The chemical problem at this site is to satisfy two kinds of surface at once. The target, a stretch of a bacterial 2-dehydro-3-deoxy-phosphogluconate aldolase, offers a strand edge whose backbone needs hydrogen-bond partners, next to a largely nonpolar helix face with charged residues around it. The 89-residue starting minibinder lays its second strand along that edge and its second helix across the face. All structures here are modeled, so every effect on binding is a prediction rather than a measurement.

Target sequence: MAKALVAGGVRVLEVTLRTECAVDAIRAIAKEVPEAIVGAGTVLNPQQLAEVTEAGAQFAISPGLTEPLLKAATEGTIPLIPGSALFPN

Starting binder: SLERLERVLEELEREFQEEMAEVYREDTGGSGRPPFRLELSARPDEEGGEFIIAIRLTFDEPVSPKIIRELARRLREVLRRALEALREA

Folding the sequences together gives this model.
């Protein structure tokens, strides 16, 4: 049986932050593919977390859960997740 | 079966990349390979016994707004076909 995050067995879509167009892609996907749970990968700092949250990301993945980032996440609206959660290895 | 699902996801990934490579070359005048890639994965849900479809989109360089819109539109179709494959698995 599907869980709330993955009802029906789908739909997590991560956009890796390497360029500014990644935020634009998150925004477009959030609008065009509402059935997907879009999120941001490689979030490194509070400013990036704020940017992707504003763009419509429903989660953020970070390779490093630093104190500034964790603090920003507790004040924010979306969960912060360890970097191997969706693509192991 | 997971093996069948994985094979379908690999085919979807390949098809997406080929189609977007053509769109990218057309937008940029027929040169270079696209600075983005799509990865699909199926994972067991740890509690529910169903599968989670995870999609990762990575940009190595910025692309035009036209390309971003095409990516988002095609990702909707990729998601639809992945859900179909999941129901058959």
């Amino acid at each position: 049986m599907a869980k709330a995050l993955v009802a029906g067995g789908v739909r997590v879509l991560e956009v890796t932050l390497r360029t500014e167009c990644a935020v634009d892609a998150i925004r477009a996907i959030a609008k065009e593919v509402p059935e997907a749970i879009v999120g941001a990968g490689t979030v490194l700092n509070p400013q990036q977390l704020a940017e992707v949250t504003e763009a419509g990301a429903q989660f953020a993945i970070s390779p490093g859960l630093t104190e500034p980032l964790l603090k920003a996440a507790t004040e924010g609206t979306i969960p912060l997740i360890p970097g191997s959660a969706l693509f192991p290895n | 079966s997971l093996e069948r699902l994985e094979r379908v996801l690999e085919e979807l990934e390949r098809e997406f990349q080929e189609e977007m490579a053509e769109v990218y070359r057309e937008d940029t005048g027929g040169s270079g390979r696209p600075p983005f890639r799509l990865e699909l994965s199926a994972r067991p849900d740890e509690e529910g016994g169903e599968f989670i479809i995870a999609i990762r989109l990575t940009f190595d360089e910025p692309v035009s707004p036209k390309i971003i819109r095409e990516l988002a539109r095609r990702l909707r179709e990729v998601l639809r076909r992945a859900l179909e494959a999941l129901r058959e698995a």

## Round 1: D45P, F51H, I68F

The binder's Asp45 grazes target Val6, its Phe51 brushes Gly9 and Val10, and its helical Ile68 packs against Asp24 and Ala25. The calculation strongly disfavors the set, finding no reliable pose. Proline could distort the first strand, or phenylalanine crowd the target helix, but the effects cannot be separated.

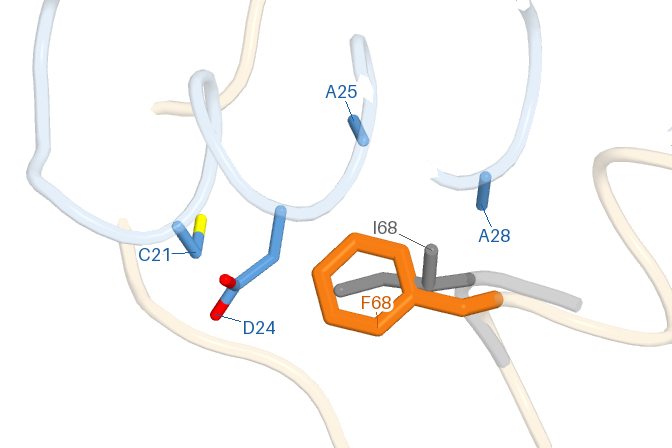
I68F near target Asp24 and Ala25, with the old side chain gray, the new one orange and target residues blue. Throughout, dashed lines are the polar contacts of just the one model drawn; the text follows the consensus of the predictions, so the two can differ.

## Round 2: E50R

This reverses a charge on the second strand, where Glu50 skims target Gly8 and Gly9. The calculation is indifferent, and the starting design stays. Arginine only brushes the same loop and Ala7, which offer no charged partner.

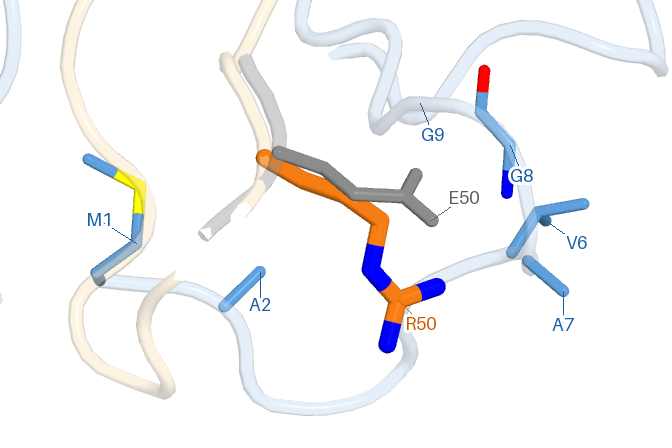
E50R beside target Ala7, Gly8 and Gly9.

## Round 3: R56E, F59I, L79I

Arg56 lies against target Glu14 and Phe87, Phe59 against Val15, Cys21, Ala22 and Ala25, and Leu79 against Arg11, Glu35 and Ala36. Together the edits are heavily disfavored, with no dependable pose. Placing a carboxylate beside Glu14 is one plausible cost.

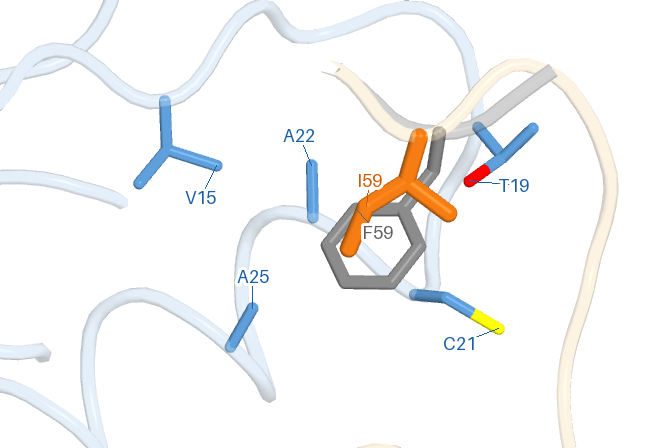
F59I among target Val15, Cys21, Ala22 and Ala25.

## Round 4: I55V, F59W, D60E

Ile55 pairs its backbone with target Val12 and Glu14 and packs on Leu13. Phe59 occupies the patch around Cys21, while Asp60 grazes Arg18 and Thr19. This combination is strongly disfavored, and the model cannot place it confidently. Tryptophan may be too large, or valine may leave a gap.

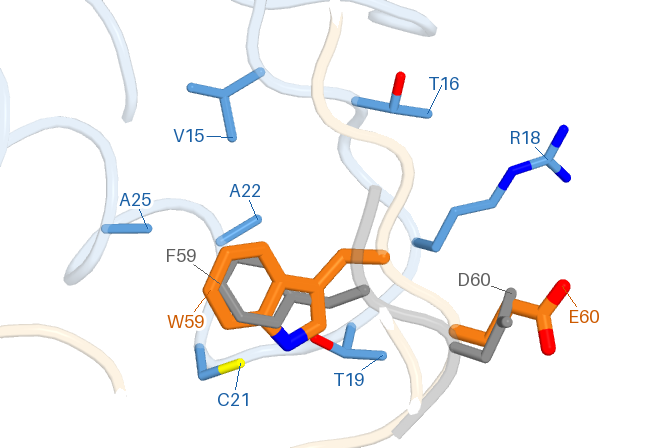
F59W and D60E near target Arg18, Thr19 and Cys21.

## Round 5: R76A

From the second helix, Arg76 rests on target Val33 and forms a salt bridge with Glu35. The calculation disfavors the edit. Alanine still touches Val33 but cannot pair with Glu35, the likeliest cost, although binder Arg43 also leaves target Pro88.

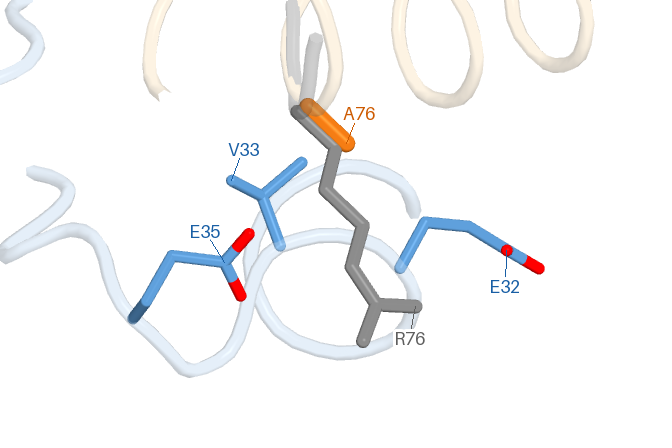
R76A beside target Val33 and Glu35.

## Round 6: F59I

Here the ring covering target Val15, Cys21, Ala22 and Ala25 is replaced on its own. The result is about even, so nothing is carried forward. Isoleucine packs only on Cys21, and binder Pro62 loses target Thr19. The ring seems dispensable, and this edit alone does not account for round 3.

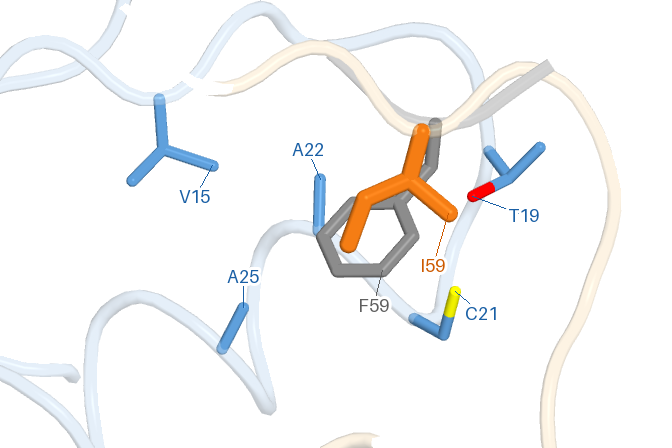
F59I with target Thr19, Cys21 and Ala25.

## Round 7: L40K, T58S, P62Y

Leu40 just reaches target Phe87, Thr58 packs against Thr16, and loop residue Pro62 sits on Thr19. The trio is disfavored. Serine hydrogen-bonds to Thr16 and binder Arg56 gains a salt bridge with Glu14, but lysine still only grazes Phe87 and tyrosine merely skims Glu20 and Cys21. Lost packing may outweigh the polar gains.

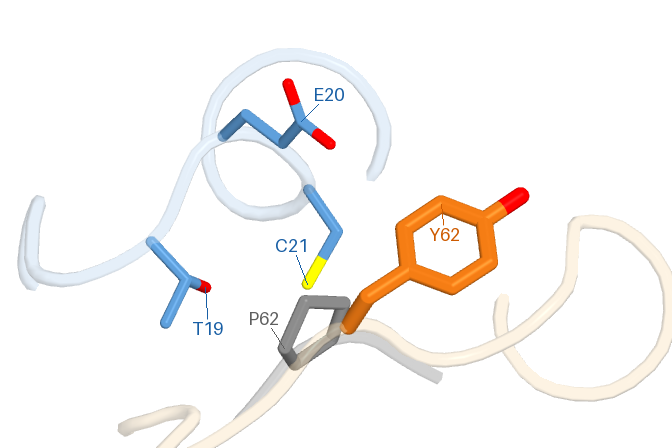
P62Y near target Thr19, Glu20 and Cys21.

## Round 8: A72Y

The methyl group of Ala72 nestles against Ala28, Ile29 and Glu32 on the target helix. This single edit is strongly disfavored by the calculation and leaves no credible pose. The helices probably sit too close to admit a phenol ring.

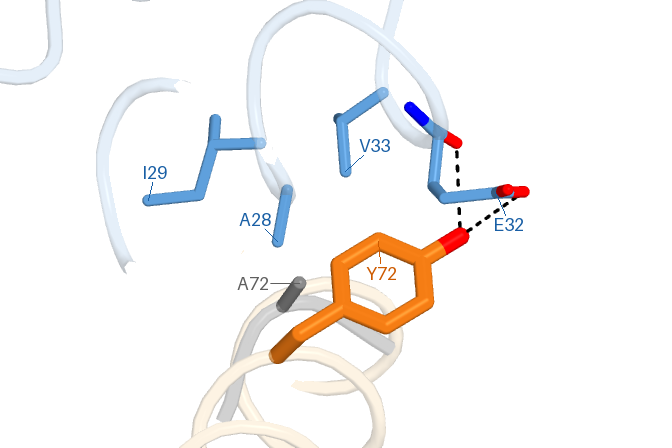
A72Y facing target Ala28, Ile29 and Glu32.

## Round 9: E47S, G48N, F59W

In a binder loop, Glu47 forms a salt bridge with target Lys3, while Gly48 has no lasting contact. Phe59 covers the Cys21 patch. The calculation comes down heavily against the set, with no settled pose. Tryptophan is a suspect shared with round 4, but losing the salt bridge or a flexible glycine could also matter.

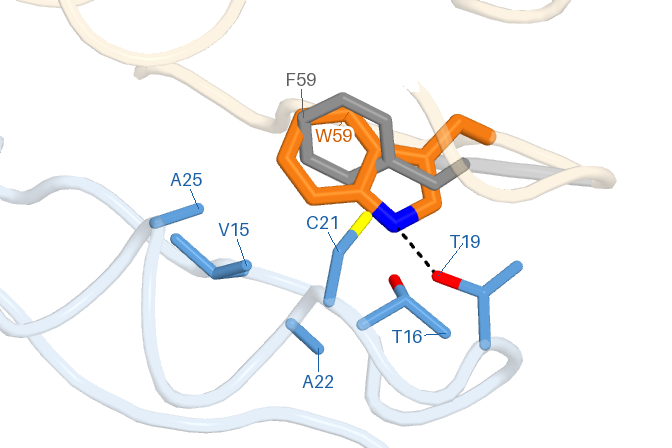
F59W near target Val15, Cys21 and Ala25.

## Round 10: V78L

Val78, in the second helix, makes no regular contact with the target. The edit is favored and gives the best design so far. Leucine makes none either, yet binder Thr58 gains a hydrogen bond to target Thr16, the Phe59 backbone bonds to Thr19, and Pro62 meets Glu20. Ser41 and Leu79 shed some packing. Leucine suits helices better than beta-branched valine and may help the binder seat itself.

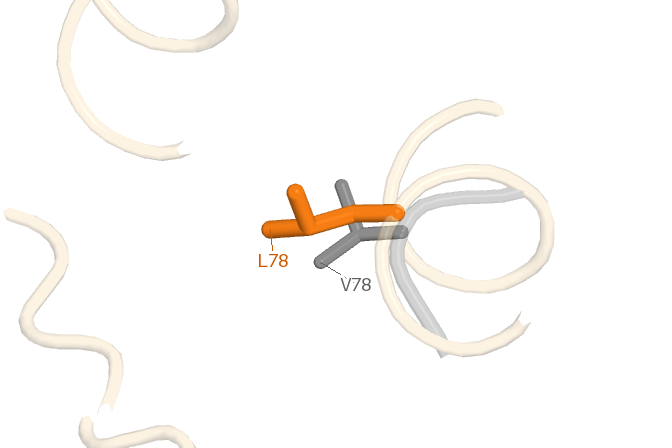
V78L, with no target residue close enough to draw.

## Round 11: L57R, T58E, F59Y

Leu57 makes backbone hydrogen bonds with target Glu14 and Thr16. Thr58 bonds to Thr16 and touches Arg18, and Phe59 meets Thr19, Cys21 and Ala25. The set is strongly disfavored, and its placement is unreliable. Arginine or the tyrosine hydroxyl may bring polarity into nonpolar surroundings.

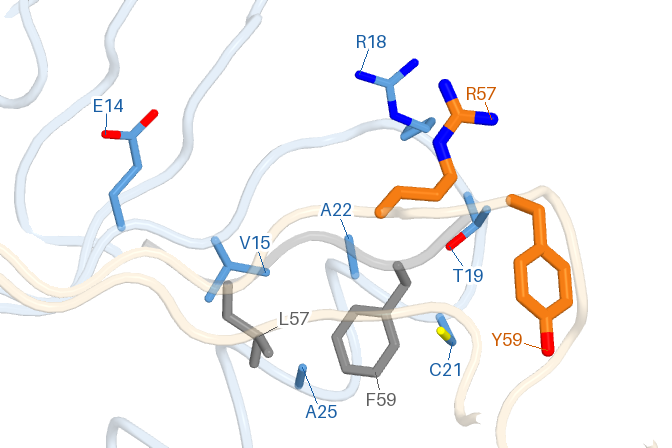
L57R and F59Y, laid onto the earlier design's pose, near target Glu14, Val15 and Cys21.

## Round 12: E50M, I52L, A54V

Along the pairing strand, Glu50 now has no persistent contact, Ile52 grazes target Val10 and Val12, and Ala54 packs on Phe87. The calculation disfavors these edits. Methionine reaches Ala7, leucine Val6, and valine both Leu86 and Phe87, but binder Thr58 loses its bond to Thr16. Added bulk may shift the strand.

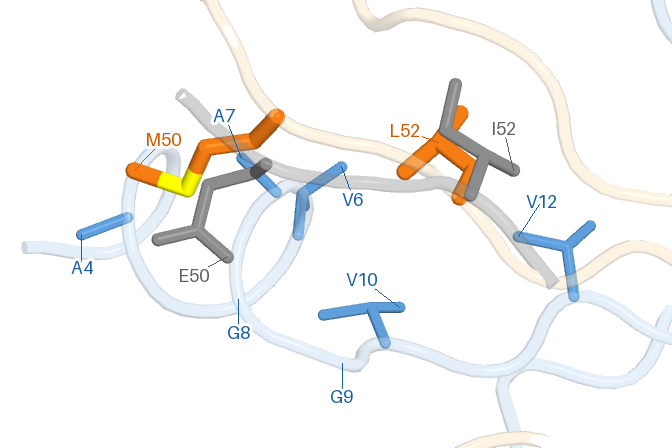
I52L and E50M near target Val6, Ala7 and Val10.

## Round 13: R56E, L79E, L83A

Arg56 rests on target Glu14 and Phe87, Leu79 packs against Arg11, and Leu83 brushes that same arginine. The combination is disfavored. Ala83 packs on Arg11 and Glu79 forms a salt bridge with it, but Glu79 also sits near target Glu35, and Glu56 near Glu14. Repulsion may explain the result, along with binder Arg76 losing its packing on Val33 and Glu35.

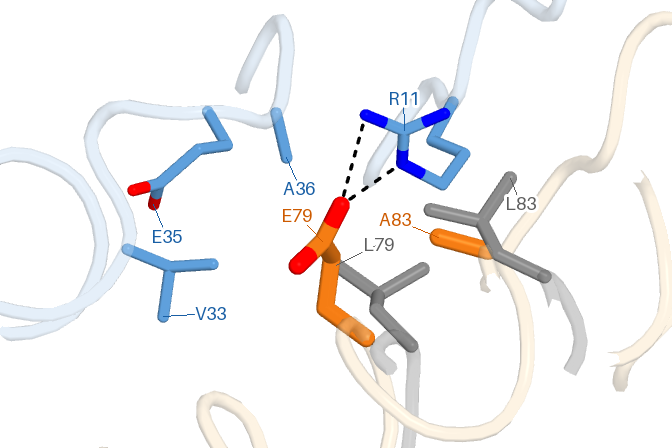
L79E and L83A near target Arg11 and Glu35.

## Round 14: T58E

Thr58 hydrogen-bonds to target Thr16 and packs against it and Arg18. The calculation has no real preference, so threonine stays. Glutamate keeps the packing and exchanges the hydrogen bond for a salt bridge with Arg18, apparently a fair trade.

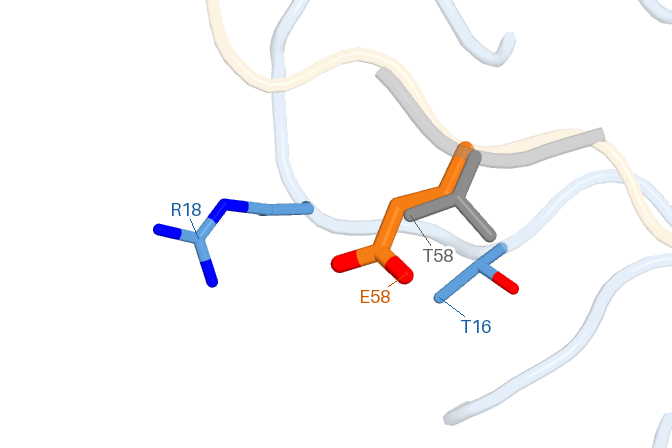
T58E beside target Thr16 and Arg18.

## Round 15: L5F, L83M, E84R

Leu5 in the first helix and Glu84 in the second make no sustained target contact, while Leu83 grazes Arg11. Favored by the calculation, all three edits join V78L in the best design so far. Flexible Met83 packs against target Gly8, Gly9 and Arg11, a plausible gain. Phe5 and Arg84 stay off the interface but could act through the fold, so credit cannot be assigned.

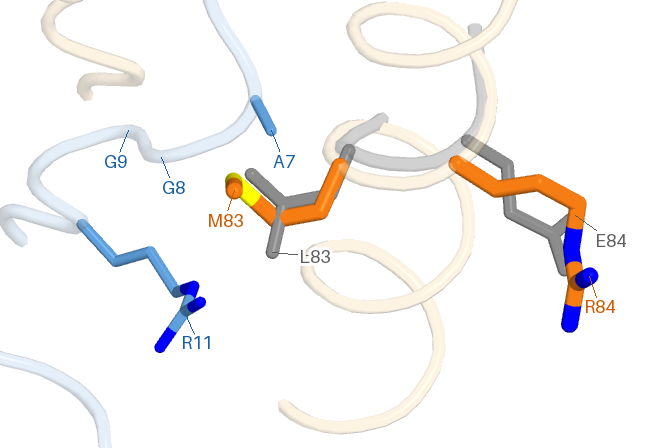
L83M and E84R near target Gly8, Gly9 and Arg11.

## Round 16: F59I

In this background, Phe59 packs on target Cys21 and Ala25, and its backbone bonds to Thr19. The edit is neither favored nor disfavored, and phenylalanine stays. Isoleucine keeps Cys21 and the backbone bond, which seems sufficient even though binder Thr58 and Pro62 lose contacts.

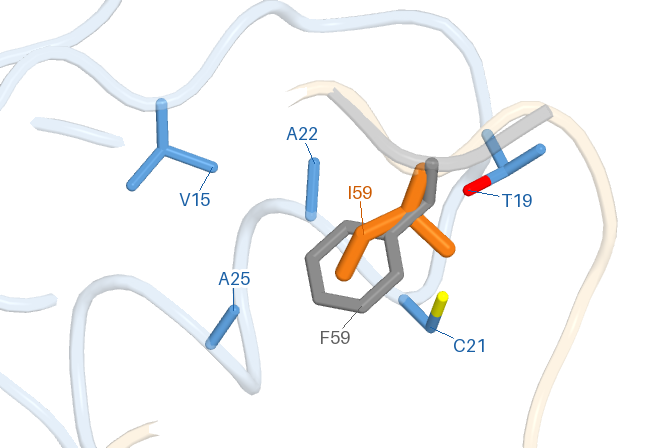
F59I beside target Thr19, Cys21 and Ala25.

## Round 17: E50D, T58L, L79W

Glu50 skims the target around Gly8, Thr58 engages Thr16 and Arg18, and Leu79 rests on Arg11. The calculation strongly disfavors the set. Aspartate loses touch, leucine packs on Thr16 without a hydrogen bond, and tryptophan spreads over Arg11, Glu35 and Ala36. Binder Arg76 loses its packing on Glu35, perhaps displaced by the indole, and Phe59 loses its bond to Thr19.

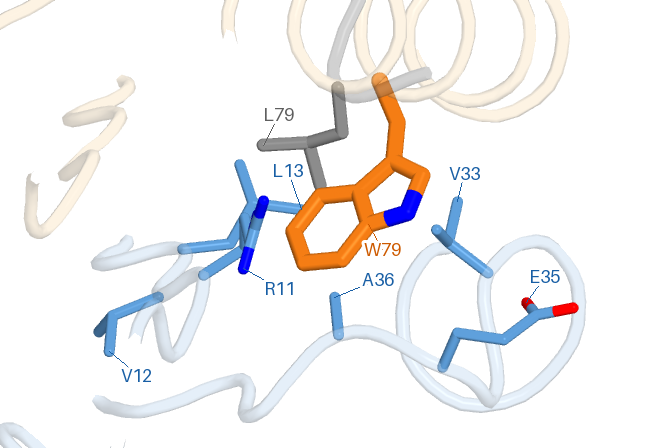
L79W among target Arg11, Glu35 and Ala36.

## Round 18: A54L

Ala54 sits midway along the pairing strand, against target Phe87. The edit is disfavored. Leucine adds contact with Val12, but the backbone bond from binder Phe51 to target Val10 disappears, as does the bond from Thr58 to Thr16. As in round 12, a larger side chain here may disturb the strand pairing.

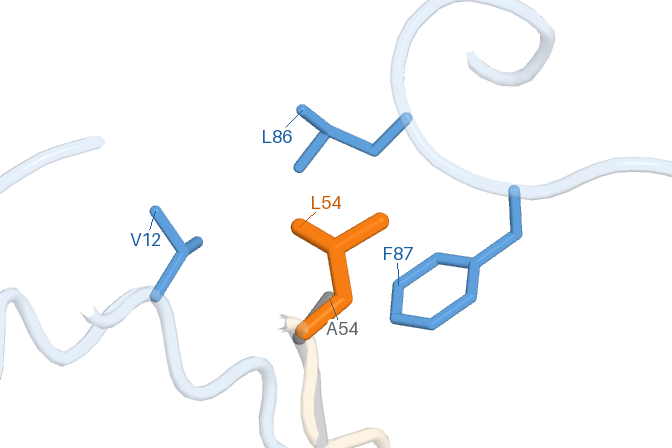
A54L near target Val12, Leu86 and Phe87.

## Round 19: L57F

Leu57 pairs with target Glu14 and Thr16 through its backbone. The calculation disfavors this substitution. Phenylalanine keeps those bonds, adds another to Thr16 and reaches Ile29, yet binder Thr58 loses its hydrogen bond and Arg76 its packing on Glu35. The ring may nudge both strand and helix, though the contacts do not settle the cause.

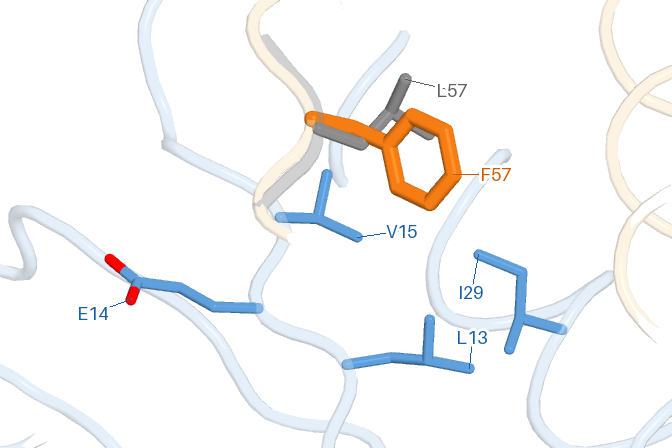
L57F near target Glu14, Val15 and Ile29.

## What this target wants

The best design overall comes from round 15 and carries L5F, V78L, L83M and E84R. The calculation strongly favors it over the start and models its interface with confidence.

Final binder: SLERFERVLEELEREFQEEMAEVYREDTGGSGRPPFRLELSARPDEEGGEFIIAIRLTFDEPVSPKIIRELARRLRELLRRAMRALREA

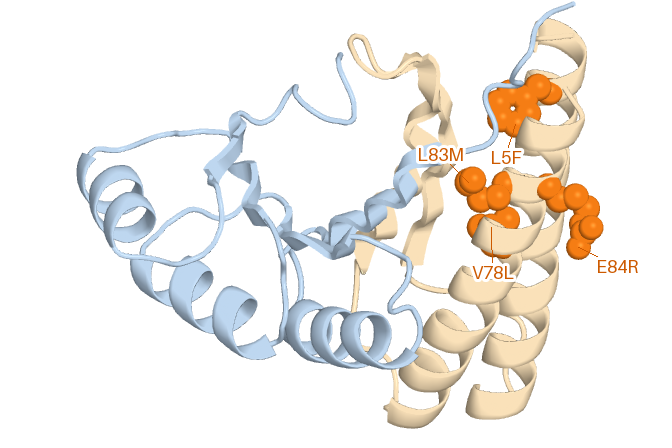
The final complex, with the target pale blue, the binder pale orange and side chains that differ from the start as orange spheres.

The predictions favor an intact strand pairing, with the backbones of binder Phe51, Ile53, Ile55 and Leu57 bonded to target Val10, Val12, Glu14 and Thr16. Position 54 does best small against target Phe87, and 57 prefers leucine to phenylalanine. Position 58 accepts threonine or glutamate as a polar partner for target Thr16 or Arg18, and 59 accepts phenylalanine or isoleucine against Cys21.

On the helix side, binder Ile68, Ala72 and Leu75 supply nonpolar packing against the target's Ala25, Ala28 and Ile29, with little apparent room at 72. The predictions also favor arginine at 76 for target Glu35, and leucine over valine at 78, away from the interface. Leu79 and Met83 cover target Arg11, although methionine's benefit is not isolated.

The clearest things to avoid are added bulk at binder positions 54, 57 and 72 and loss of the charge at 76. Acids at 56 or 79, and tryptophan or tyrosine at 59, are also suspect, but appear only in combinations. Extra contacts are often disfavored when the existing hydrogen bonds and packing give way to make room for them.